Designing a nanobody against ClpS, variant by variant

The target is ClpS, the ATP-dependent Clp protease adapter protein, from Cyanophyceae, and the binder is a nanobody; residues are numbered sequentially along each chain as shown.

Target sequence: MGTSVIDKSSTSTVRKHAPRYKVLLHNDDFNPMEYVVQVLMQTIAGMTQPQAVNIMMETHNSGVGLVITCALEHAEFYAETLCNNGLTSTIEPDE

Starting nanobody: EVQLVESGGGLVQAGGSLRLSCVASGIDVEDAFLAWYRQPPGNERDWVATIWGDTTAYADSVKGRFTVSRDNAKNTLYLQMNSLEPEDTATYYCWDLRERIWGQGTLVTVSS

Structure prediction before any mutation:
Amino acid sequence: MGTSVIDKSSTSTVRKHAPRYKVLLHNDDFNPMEYVVQVLMQTIAGMTQPQAVNIMMETHNSGVGLVITCALEHAEFYAETLCNNGLTSTIEPDE
Amino acid sequence: EVQLVESGGGLVQAGGSLRLSCVASGIDVEDAFLAWYRQPPGNERDWVATIWGDTTAYADSVKGRFTVSRDNAKNTLYLQMNSLEPEDTATYYCWDLRERIWGQGTLVTVSS
């Protein structure tokens, strides 16, 4: 029957500490600023317009802006969706 | 033709306050996408704050100390700067994000 085979330390330890990933937006001069804000708000759940404007301004001024930090699977989805809408986005591990 | 004219800069002691103005012509500030930037001596221009409709956004270095606002009747954008630090010393510029137009700048010097 279900045995106590425990457990523990070998079963889930490494996966529970999977690294988080930064989703980055890279500057482009092609898209109107209002469009960038719209896409950010549509793509990232819970993102407010002030947050999206902040990210867009950081991206414009610094060349890159941090959109969100999340689990790998969500980061891949977000970056892919941003790119599918014509923006330039990448992910990298959050230290 | 869009023109932006900044004023209100000057010398102020650390911990003090100052309000900058940017008078616009050729656009309505109510509908504009406007920002404040600053250029510290010997450095590149850095973004400070943005206003667009009812939305404002701030760089982390000024959040909580600076407030952007506007007076639509005077077609003027303001930057209220409180708790000034020597690191805030810079020429401050008004910028229209859509028209890509800069003002002439106003110098703020914060002394220790």

The structures, and the effect of every sequence change, are computed by a predictive model, not measured in a laboratory.

What happens if the binder swaps Thr56 to Met, in its second binding loop (CDR2)?

Result: Predicted affinity is essentially unchanged, so the starting design remains the incumbent, the best design so far on which each new variant is built. Thr56 is only marginally in reach of the target's Pro50, and Met56 is no closer. Elsewhere, the binder's Trp52 gains contact with the target's Gln49 and its Trp95 with the target's Met33. A longer, greasier side chain probably adds little at a position this far out on the rim.

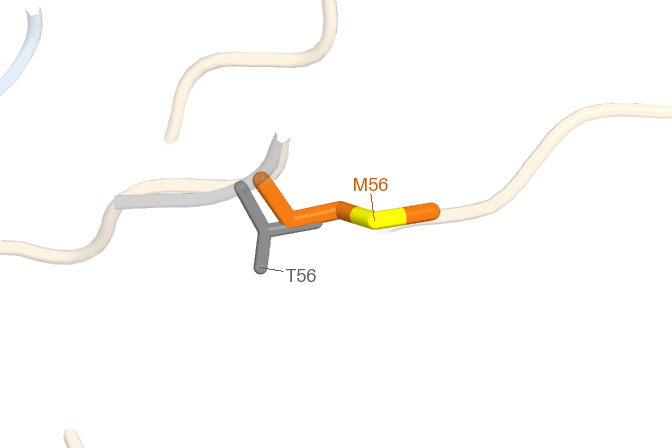
Thr56 to Met on the binder, with the old side chain in gray and the new one in orange; target residues are blue wherever they are drawn, but none is close enough to appear here. In every panel, a dashed line is a polar contact in that particular model; the discussion ignores those that don't recur across predictions.

What if three swaps go in together: Phe33 to Leu in CDR1, with Arg98 to Glu and Arg100 to Gly in CDR3?

Result: Predicted affinity decreases, and the incumbent stays. In the incumbent, Phe33 lies against the target's Glu34 and Met56, Arg98 forms a salt bridge with that same Glu34, and Arg100 has no steady contact. The model finds no dependable placement for the variant, so its new contacts can't be read. One likely contributor is charge: Glu98 would set a negative group near the target's negative Glu34. The three swaps are not separated, though, so the loss can't be pinned on any one.

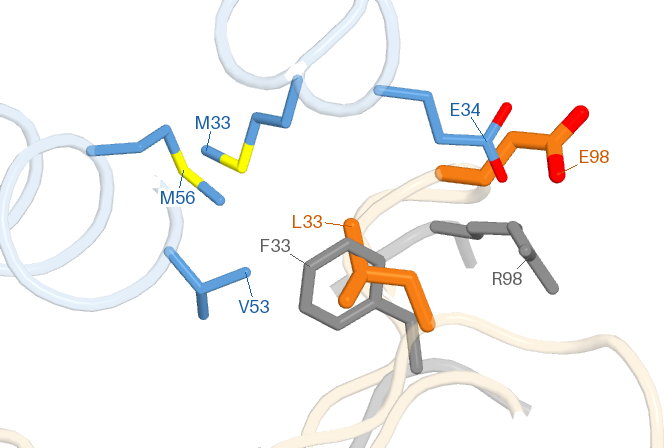
Phe33 to Leu and Arg98 to Glu on the binder, near the target's Met33, Glu34, Val53 and Met56.

Can the binder take Ala57 to Pro, near the end of CDR2?

Result: Predicted affinity decreases sharply, and the incumbent is kept. Ala57 is a small residue lying against the target's Val53 and Asn54. With Pro57, the model no longer settles on a reliable way for the two proteins to meet. This is a single swap, so the drop belongs to it. Proline's ring stiffens the backbone, which may keep this stretch of loop from taking the shape the interface needs.

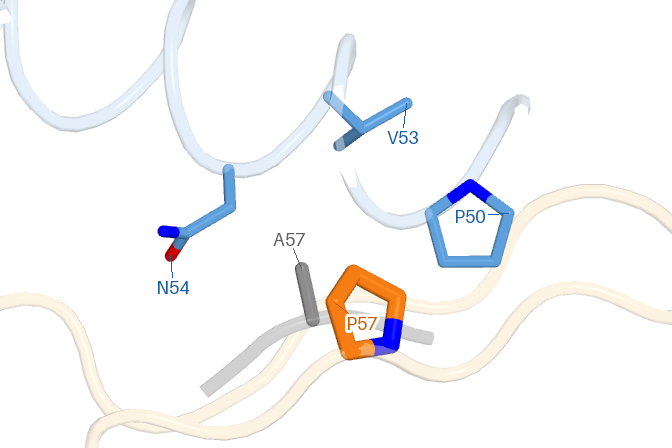
Ala57 to Pro on the binder, near the target's Pro50, Val53 and Asn54.

How does the binder respond to Thr50 to Arg, at the start of CDR2, paired with Arg98 to Lys in CDR3?

Result: Predicted affinity decreases sharply, leaving the incumbent in place. Thr50 touches the target's Val53, while Arg98 holds its salt bridge to the target's Glu34. The variant has no trustworthy modelled placement, so neither new side chain can be assigned contacts. Lys98 keeps the positive charge, so the more suspect change is perhaps Arg50, which brings bulk and charge toward a nonpolar valine. That remains a guess, because the swaps came as a pair.

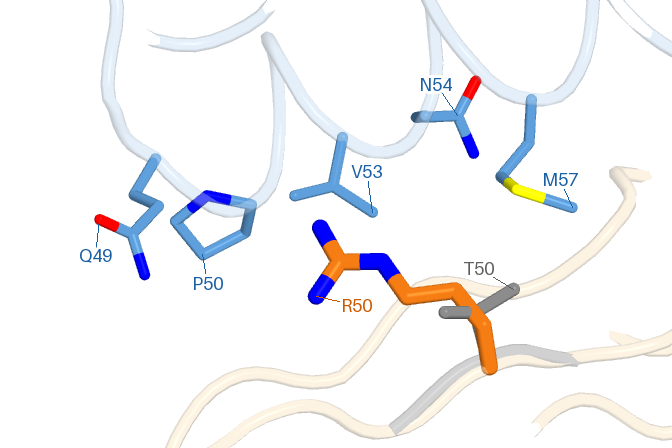
Thr50 to Arg, with the variant laid onto the earlier design's pose, near the target's Gln49, Pro50, Val53, Asn54 and Met57.

What does Ala59 to Pro do, just past the part of CDR2 that faces the target?

Result: Predicted affinity increases, and this variant becomes the incumbent, so Pro59 is carried forward. The contacts say little about why: Ala59 is at the edge of reach of the target's Glu58, and Pro59 is just as marginal beside the target's Asn54. A stiffer backbone might help hold the loop ready, but that is only an inference. The same residue type that fails at position 57 is favored two positions later.

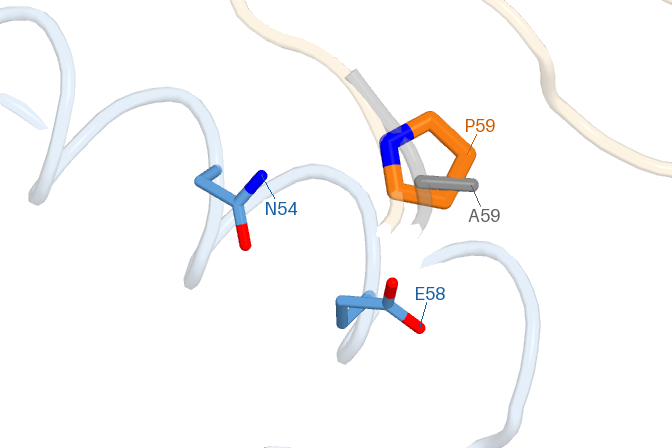
Ala59 to Pro on the binder, near the target's Asn54 and Glu58.

Next, what if CDR2 takes Thr50 to Val and Ala57 to Asn together?

Result: Predicted affinity decreases, and the incumbent holds its place. Val50 keeps Thr50's contacts with the target's Val53 and Met57. Asn57 gives up Ala57's contacts with the target's Val53 and Asn54, and its side chain hydrogen-bonds to the backbone of the target's Pro50 instead. Around them, the binder's Asp46 and Trp47 gain hydrogen bonds to the target's Asn61 and Glu58, and Trp47 also touches Asn61. Yet the binder's Tyr37 loses its contact and hydrogen bond with Asn61, and Tyr58 loses the bond from its backbone to the target's Asn54. The new polar links apparently don't repay what is lost, though which swap is responsible stays open.

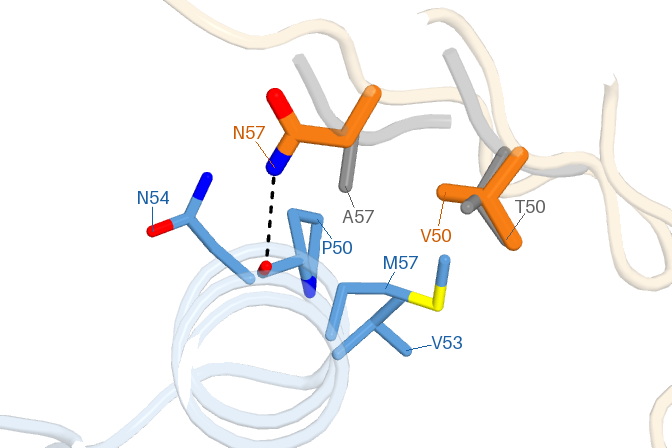
Thr50 to Val and Ala57 to Asn on the binder, near the target's Pro50, Val53, Asn54 and Met57.

What follows from Phe33 to Trp in CDR1 together with Arg98 to His in CDR3?

Result: Predicted affinity increases, and both swaps pass into the new incumbent. Trp33 keeps Phe33's contacts with the target's Glu34, Val53 and Met56 and adds the target's Met33. His98 trades the salt bridge for a hydrogen bond to Glu34, and lies against it as well. The neighbors shift both ways: Trp47 gains the target's Asn61 and Trp52 gains Val53, while Tyr37 loses Met57, Thr50 loses Val53 and Trp52 loses Val37. The larger aromatic surface of Trp33 plausibly suits this methionine-rich patch, but the pair isn't split, so His98 may deserve some of the credit.

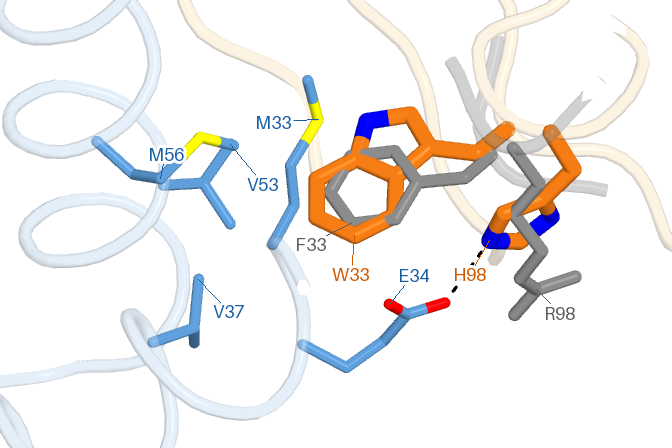
Phe33 to Trp and Arg98 to His on the binder, near the target's Met33, Glu34, Val37, Val53 and Met56.

Now three at once: Gly53 to Leu and Thr55 to Ala in CDR2, plus Leu97 to Tyr in CDR3. How do they fare?

Result: Predicted affinity increases again, and the incumbent now includes all three. Leu53 comes only marginally near the target's Gln49, where Gly53 had no steady contact. Ala55 loses Thr55's hydrogen bond to Gln49 but still rests against the target's Gln49, Pro50 and Val53. Tyr97 gives up Leu97's contact with the target's Met57, keeps the one with Met33, and adds a side-chain hydrogen bond to Met33's backbone. Trp33 also gains the target's Val37 and Met57, and Trp52 exchanges Val53 for Gln49. Tyrosine's mix of aromatic ring and polar group may be part of the gain, though no swap is tested alone.

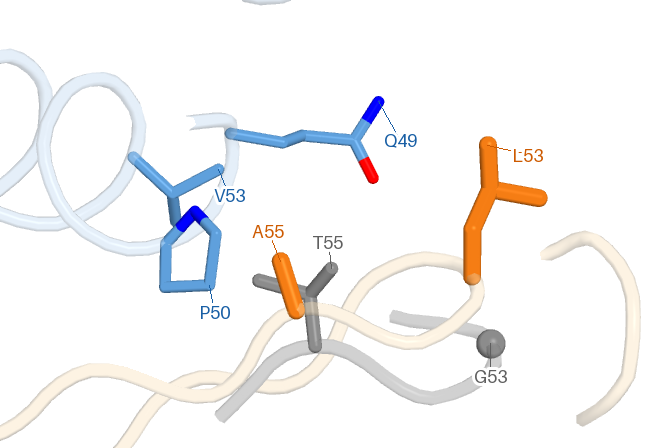
Gly53 to Leu and Thr55 to Ala on the binder, near the target's Gln49, Pro50 and Val53.

Could the binder accept Trp33 to Lys in CDR1, with Ala57 to Tyr and Tyr58 to Phe in CDR2?

Result: Predicted affinity decreases sharply, so the incumbent stands. There, Trp33 touches six target residues: Met33, Glu34, Val37, Val53, Met56 and Met57. Ala57 lies against the target's Val53 and Asn54, and Tyr58 bonds to Asn54 through its backbone. The variant has no dependable modelled placement. Lysine's charged chain is a poor match for so many nonpolar neighbors, which likely matters here, but the other two swaps may contribute.

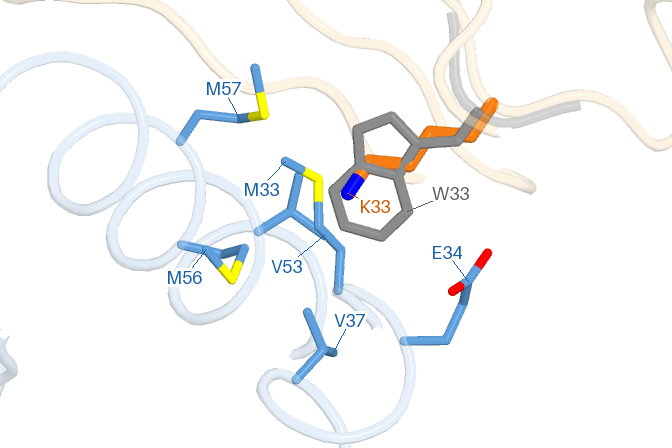
Trp33 to Lys, with the variant laid onto the earlier design's pose, near the target's Met33, Glu34, Val37, Val53, Met56 and Met57.

What about a CDR2 trio: Thr50 to Ile, Trp52 to Gly and Thr56 to Ile?

Result: Predicted affinity decreases sharply, and the incumbent is unchanged. Ile50 keeps Thr50's contact with the target's Met57 and adds Met33, while Ile56 remains as marginal near Pro50 as Thr56 was. Gly52, however, has no steady contact where Trp52 touched the target's Glu34 and Gln49. Trp33 gains a hydrogen bond to Glu34 but loses Val37, Met56 and Met57, and Tyr97 picks up the target's His60. Removing the whole Trp52 side chain is the likeliest source of damage, since glycine offers nothing to replace it, but the trio can't prove it.

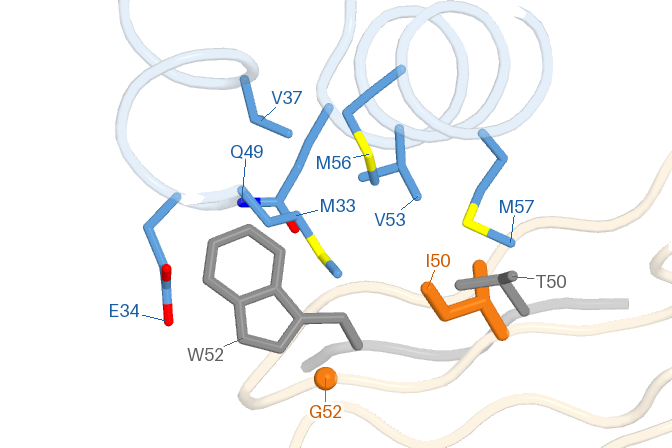
Thr50 to Ile and Trp52 to Gly on the binder, near the target's Met33, Glu34, Val37, Gln49, Val53, Met56 and Met57.

Does it matter if Asp28 becomes Thr, in CDR1?

Result: Predicted affinity holds steady, and the incumbent is retained. Neither Asp28 nor Thr28 has a steady contact with the target. Losing a negative charge here seems to matter little, as expected for a residue away from the interface.

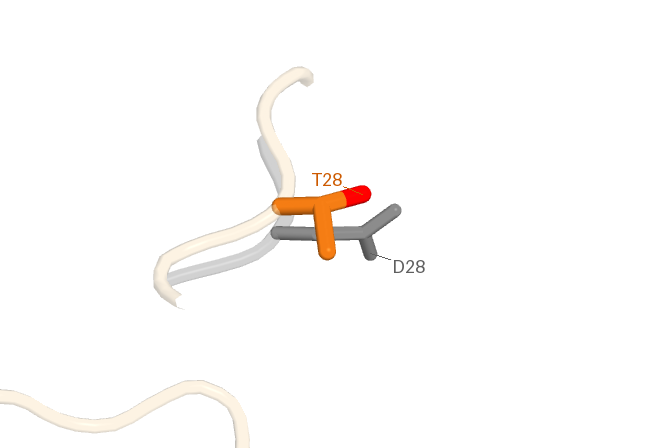
Asp28 to Thr on the binder, with no target residue close enough to be drawn.

What if the binder combines Leu53 to Phe and Tyr58 to Arg in CDR2 with Trp95 to Gly in CDR3?

Result: Predicted affinity decreases sharply, and the incumbent remains. Phe53 loses even Leu53's marginal approach to the target's Gln49. Arg58 is only loosely near the target's Asn54, without the backbone hydrogen bond seen at Tyr58. Gly95 gives up Trp95's light contacts with the target's Met33, Met57 and His60. Tyr97 gains Met57 but loses its bond to Met33's backbone, Trp33 loses Val37, and Trp52 loses Gln49. Small losses across both loops may add up, and no single swap can be blamed.

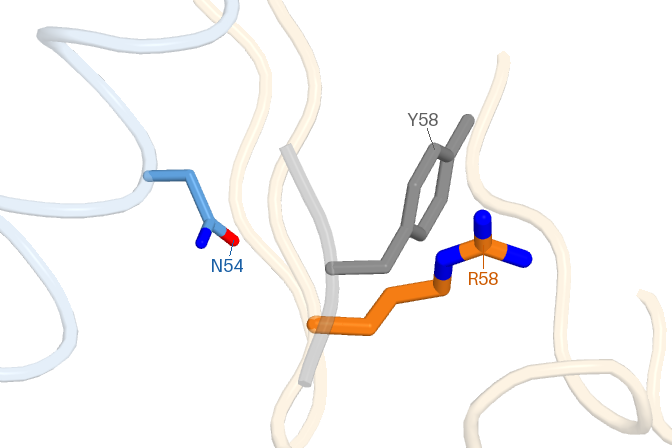
Tyr58 to Arg on the binder, near the target's Asn54.

How do Asp31 to Thr in CDR1, and Glu99 to Gly and Arg100 to Asp in CDR3, do as a set?

Result: Predicted affinity increases, and the three swaps join the incumbent. None of these positions has a steady contact with the target before or after, so the contacts don't explain the gain. Nor is it known which swap matters.

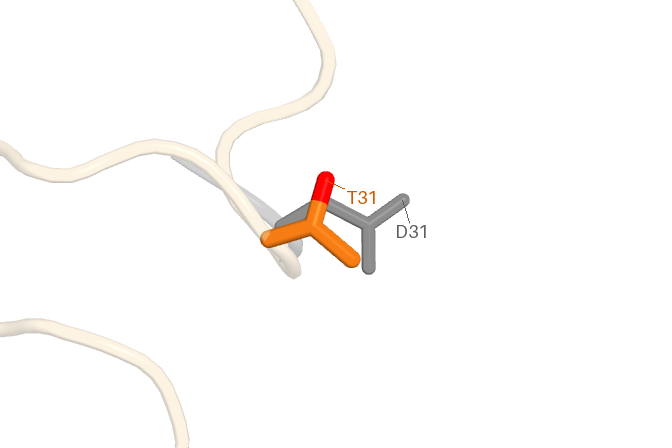
Asp31 to Thr on the binder, with no target residue close enough to be drawn.

What becomes of the interface with Asp54 to Gln and Ala55 to Glu in CDR2, and Tyr97 to Val in CDR3?

Result: Predicted affinity decreases sharply, and the incumbent is not replaced. In it, Asp54 is marginally near the target's Gln49, Ala55 rests against Gln49, Pro50 and Val53, and Tyr97 contacts Met33 and bonds to its backbone. The variant's modelled placement is too uncertain to read. Valine has no polar group with which to replace Tyr97's hydrogen bond, a plausible part of the loss, but Glu55 and Gln54 are confounded with it.

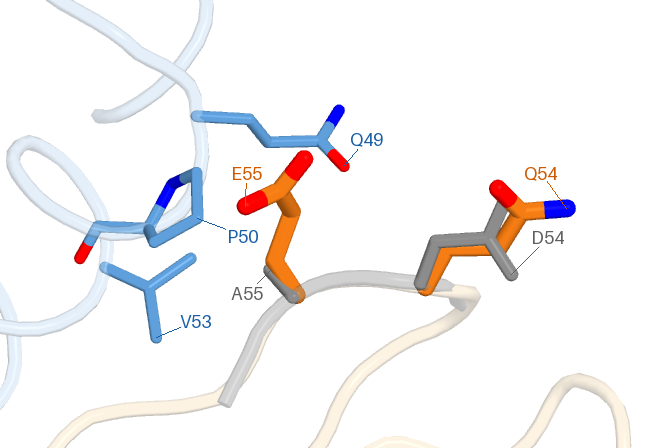
Asp54 to Gln and Ala55 to Glu, with the variant laid onto the earlier design's pose, near the target's Gln49, Pro50 and Val53.

Suppose Trp33 to Phe in CDR1 is joined by Trp52 to Asn and Ala57 to Ser in CDR2. What then?

Result: Predicted affinity decreases sharply, and the incumbent keeps its title. Trp33 has its six target contacts, Trp52 touches the target's Glu34, Val37 and Gln49, and Ala57 meets Val53 and Asn54. No reliable placement emerges for the variant. Shrinking one aromatic and replacing another with a small polar residue probably costs nonpolar contact, though the shares are unknown.

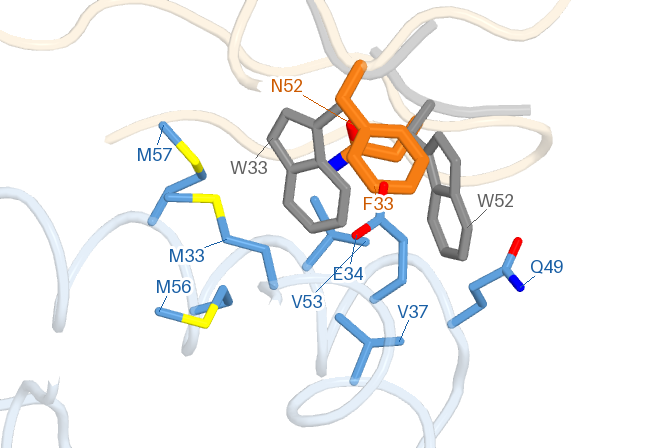
Trp33 to Phe and Trp52 to Asn, with the variant laid onto the earlier design's pose, near the target's Met33, Glu34, Val37, Gln49, Val53, Met56 and Met57.

And if Trp33 to Phe comes instead with Thr56 to Ile in CDR2 and Gly99 to Arg in CDR3?

Result: Predicted affinity decreases sharply, and the incumbent is retained. Phe33 still reaches the target's Met33, Met56 and Met57 but loses Glu34, Val37 and Val53. Ile56 loses Thr56's faint contact with Pro50, Arg99 has no steady contact, just like Gly99, and Trp52 exchanges Gln49 for Val53. Phenylalanine's smaller ring system likely covers less of the site, but Arg99 could also do harm that the contacts don't show.

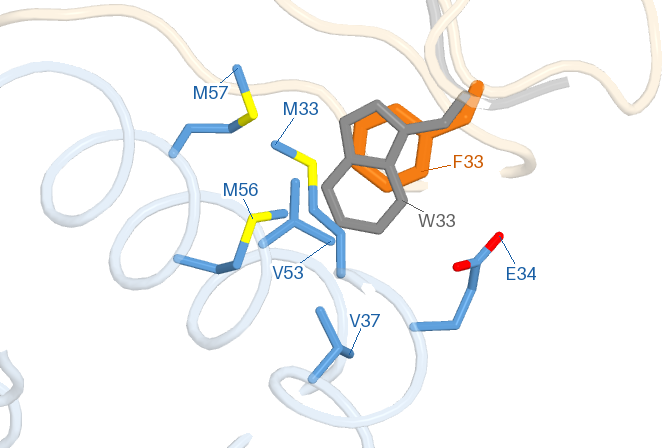
Trp33 to Phe on the binder, near the target's Met33, Glu34, Val37, Val53, Met56 and Met57.

The best design overall is the variant that brought in Thr31, Gly99 and Asp100, on top of Trp33, Leu53, Ala55, Pro59, Tyr97 and His98. Its predicted affinity is far higher than that of the starting design, and its modelled interface is confident.

Best design: EVQLVESGGGLVQAGGSLRLSCVASGIDVETAWLAWYRQPPGNERDWVATIWLDATAYPDSVKGRFTVSRDNAKNTLYLQMNSLEPEDTATYYCWDYHGDIWGQGTLVTVSS

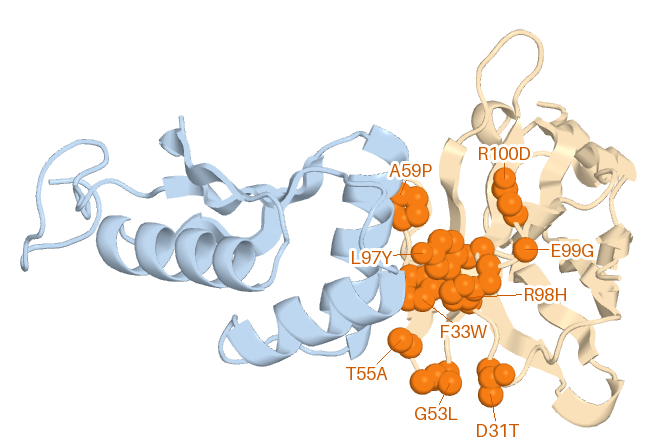
The whole complex, with the target in pale blue, the binder in pale orange, and the side chains that differ from the start as orange spheres.

What does this target want from a binder? The predictions favor a broad aromatic at binder position 33, where Trp spans the target's Met33, Glu34, Val37, Val53, Met56 and Met57. Every variant that removes Trp33 falls sharply, though always with other swaps aboard. Trp52 appears to be a second anchor, with the same caveat. Beside them, position 98 suits a side chain that can pair with the target's acidic Glu34: His is in the best design and Arg served earlier, whereas Glu appears only in a weaker variant. At position 97, Tyr offers both contact and a hydrogen bond to Met33's backbone.

Along CDR2, small residues fit best against the target's Val53 and its neighbors. Ala57 is the clearest case, since Pro alone is sharply worse there, and Asn, Tyr and Ser all appear in losing combinations. Ala55 does well, while Glu55 arrives in a failed trio. Thr50 is best left alone: Val and Ile keep contact, yet neither appears in an improved design. Tyr58 contributes through its backbone, and swaps to Phe or Arg came only with sharp losses. Framework residues Tyr37 and Trp47 also touch the target's Asn61, but were never swapped themselves.

Pro59 is the one gain isolated to a single swap. Positions 28 and 56 tolerate the single swaps tried, so they offer little leverage. The benefit from positions 31, 99 and 100 is real only as a prediction, and unexplained. Above all, the predictions advise against trading the central tryptophans for smaller or charged residues, and against stiffening or crowding the loop at Ala57.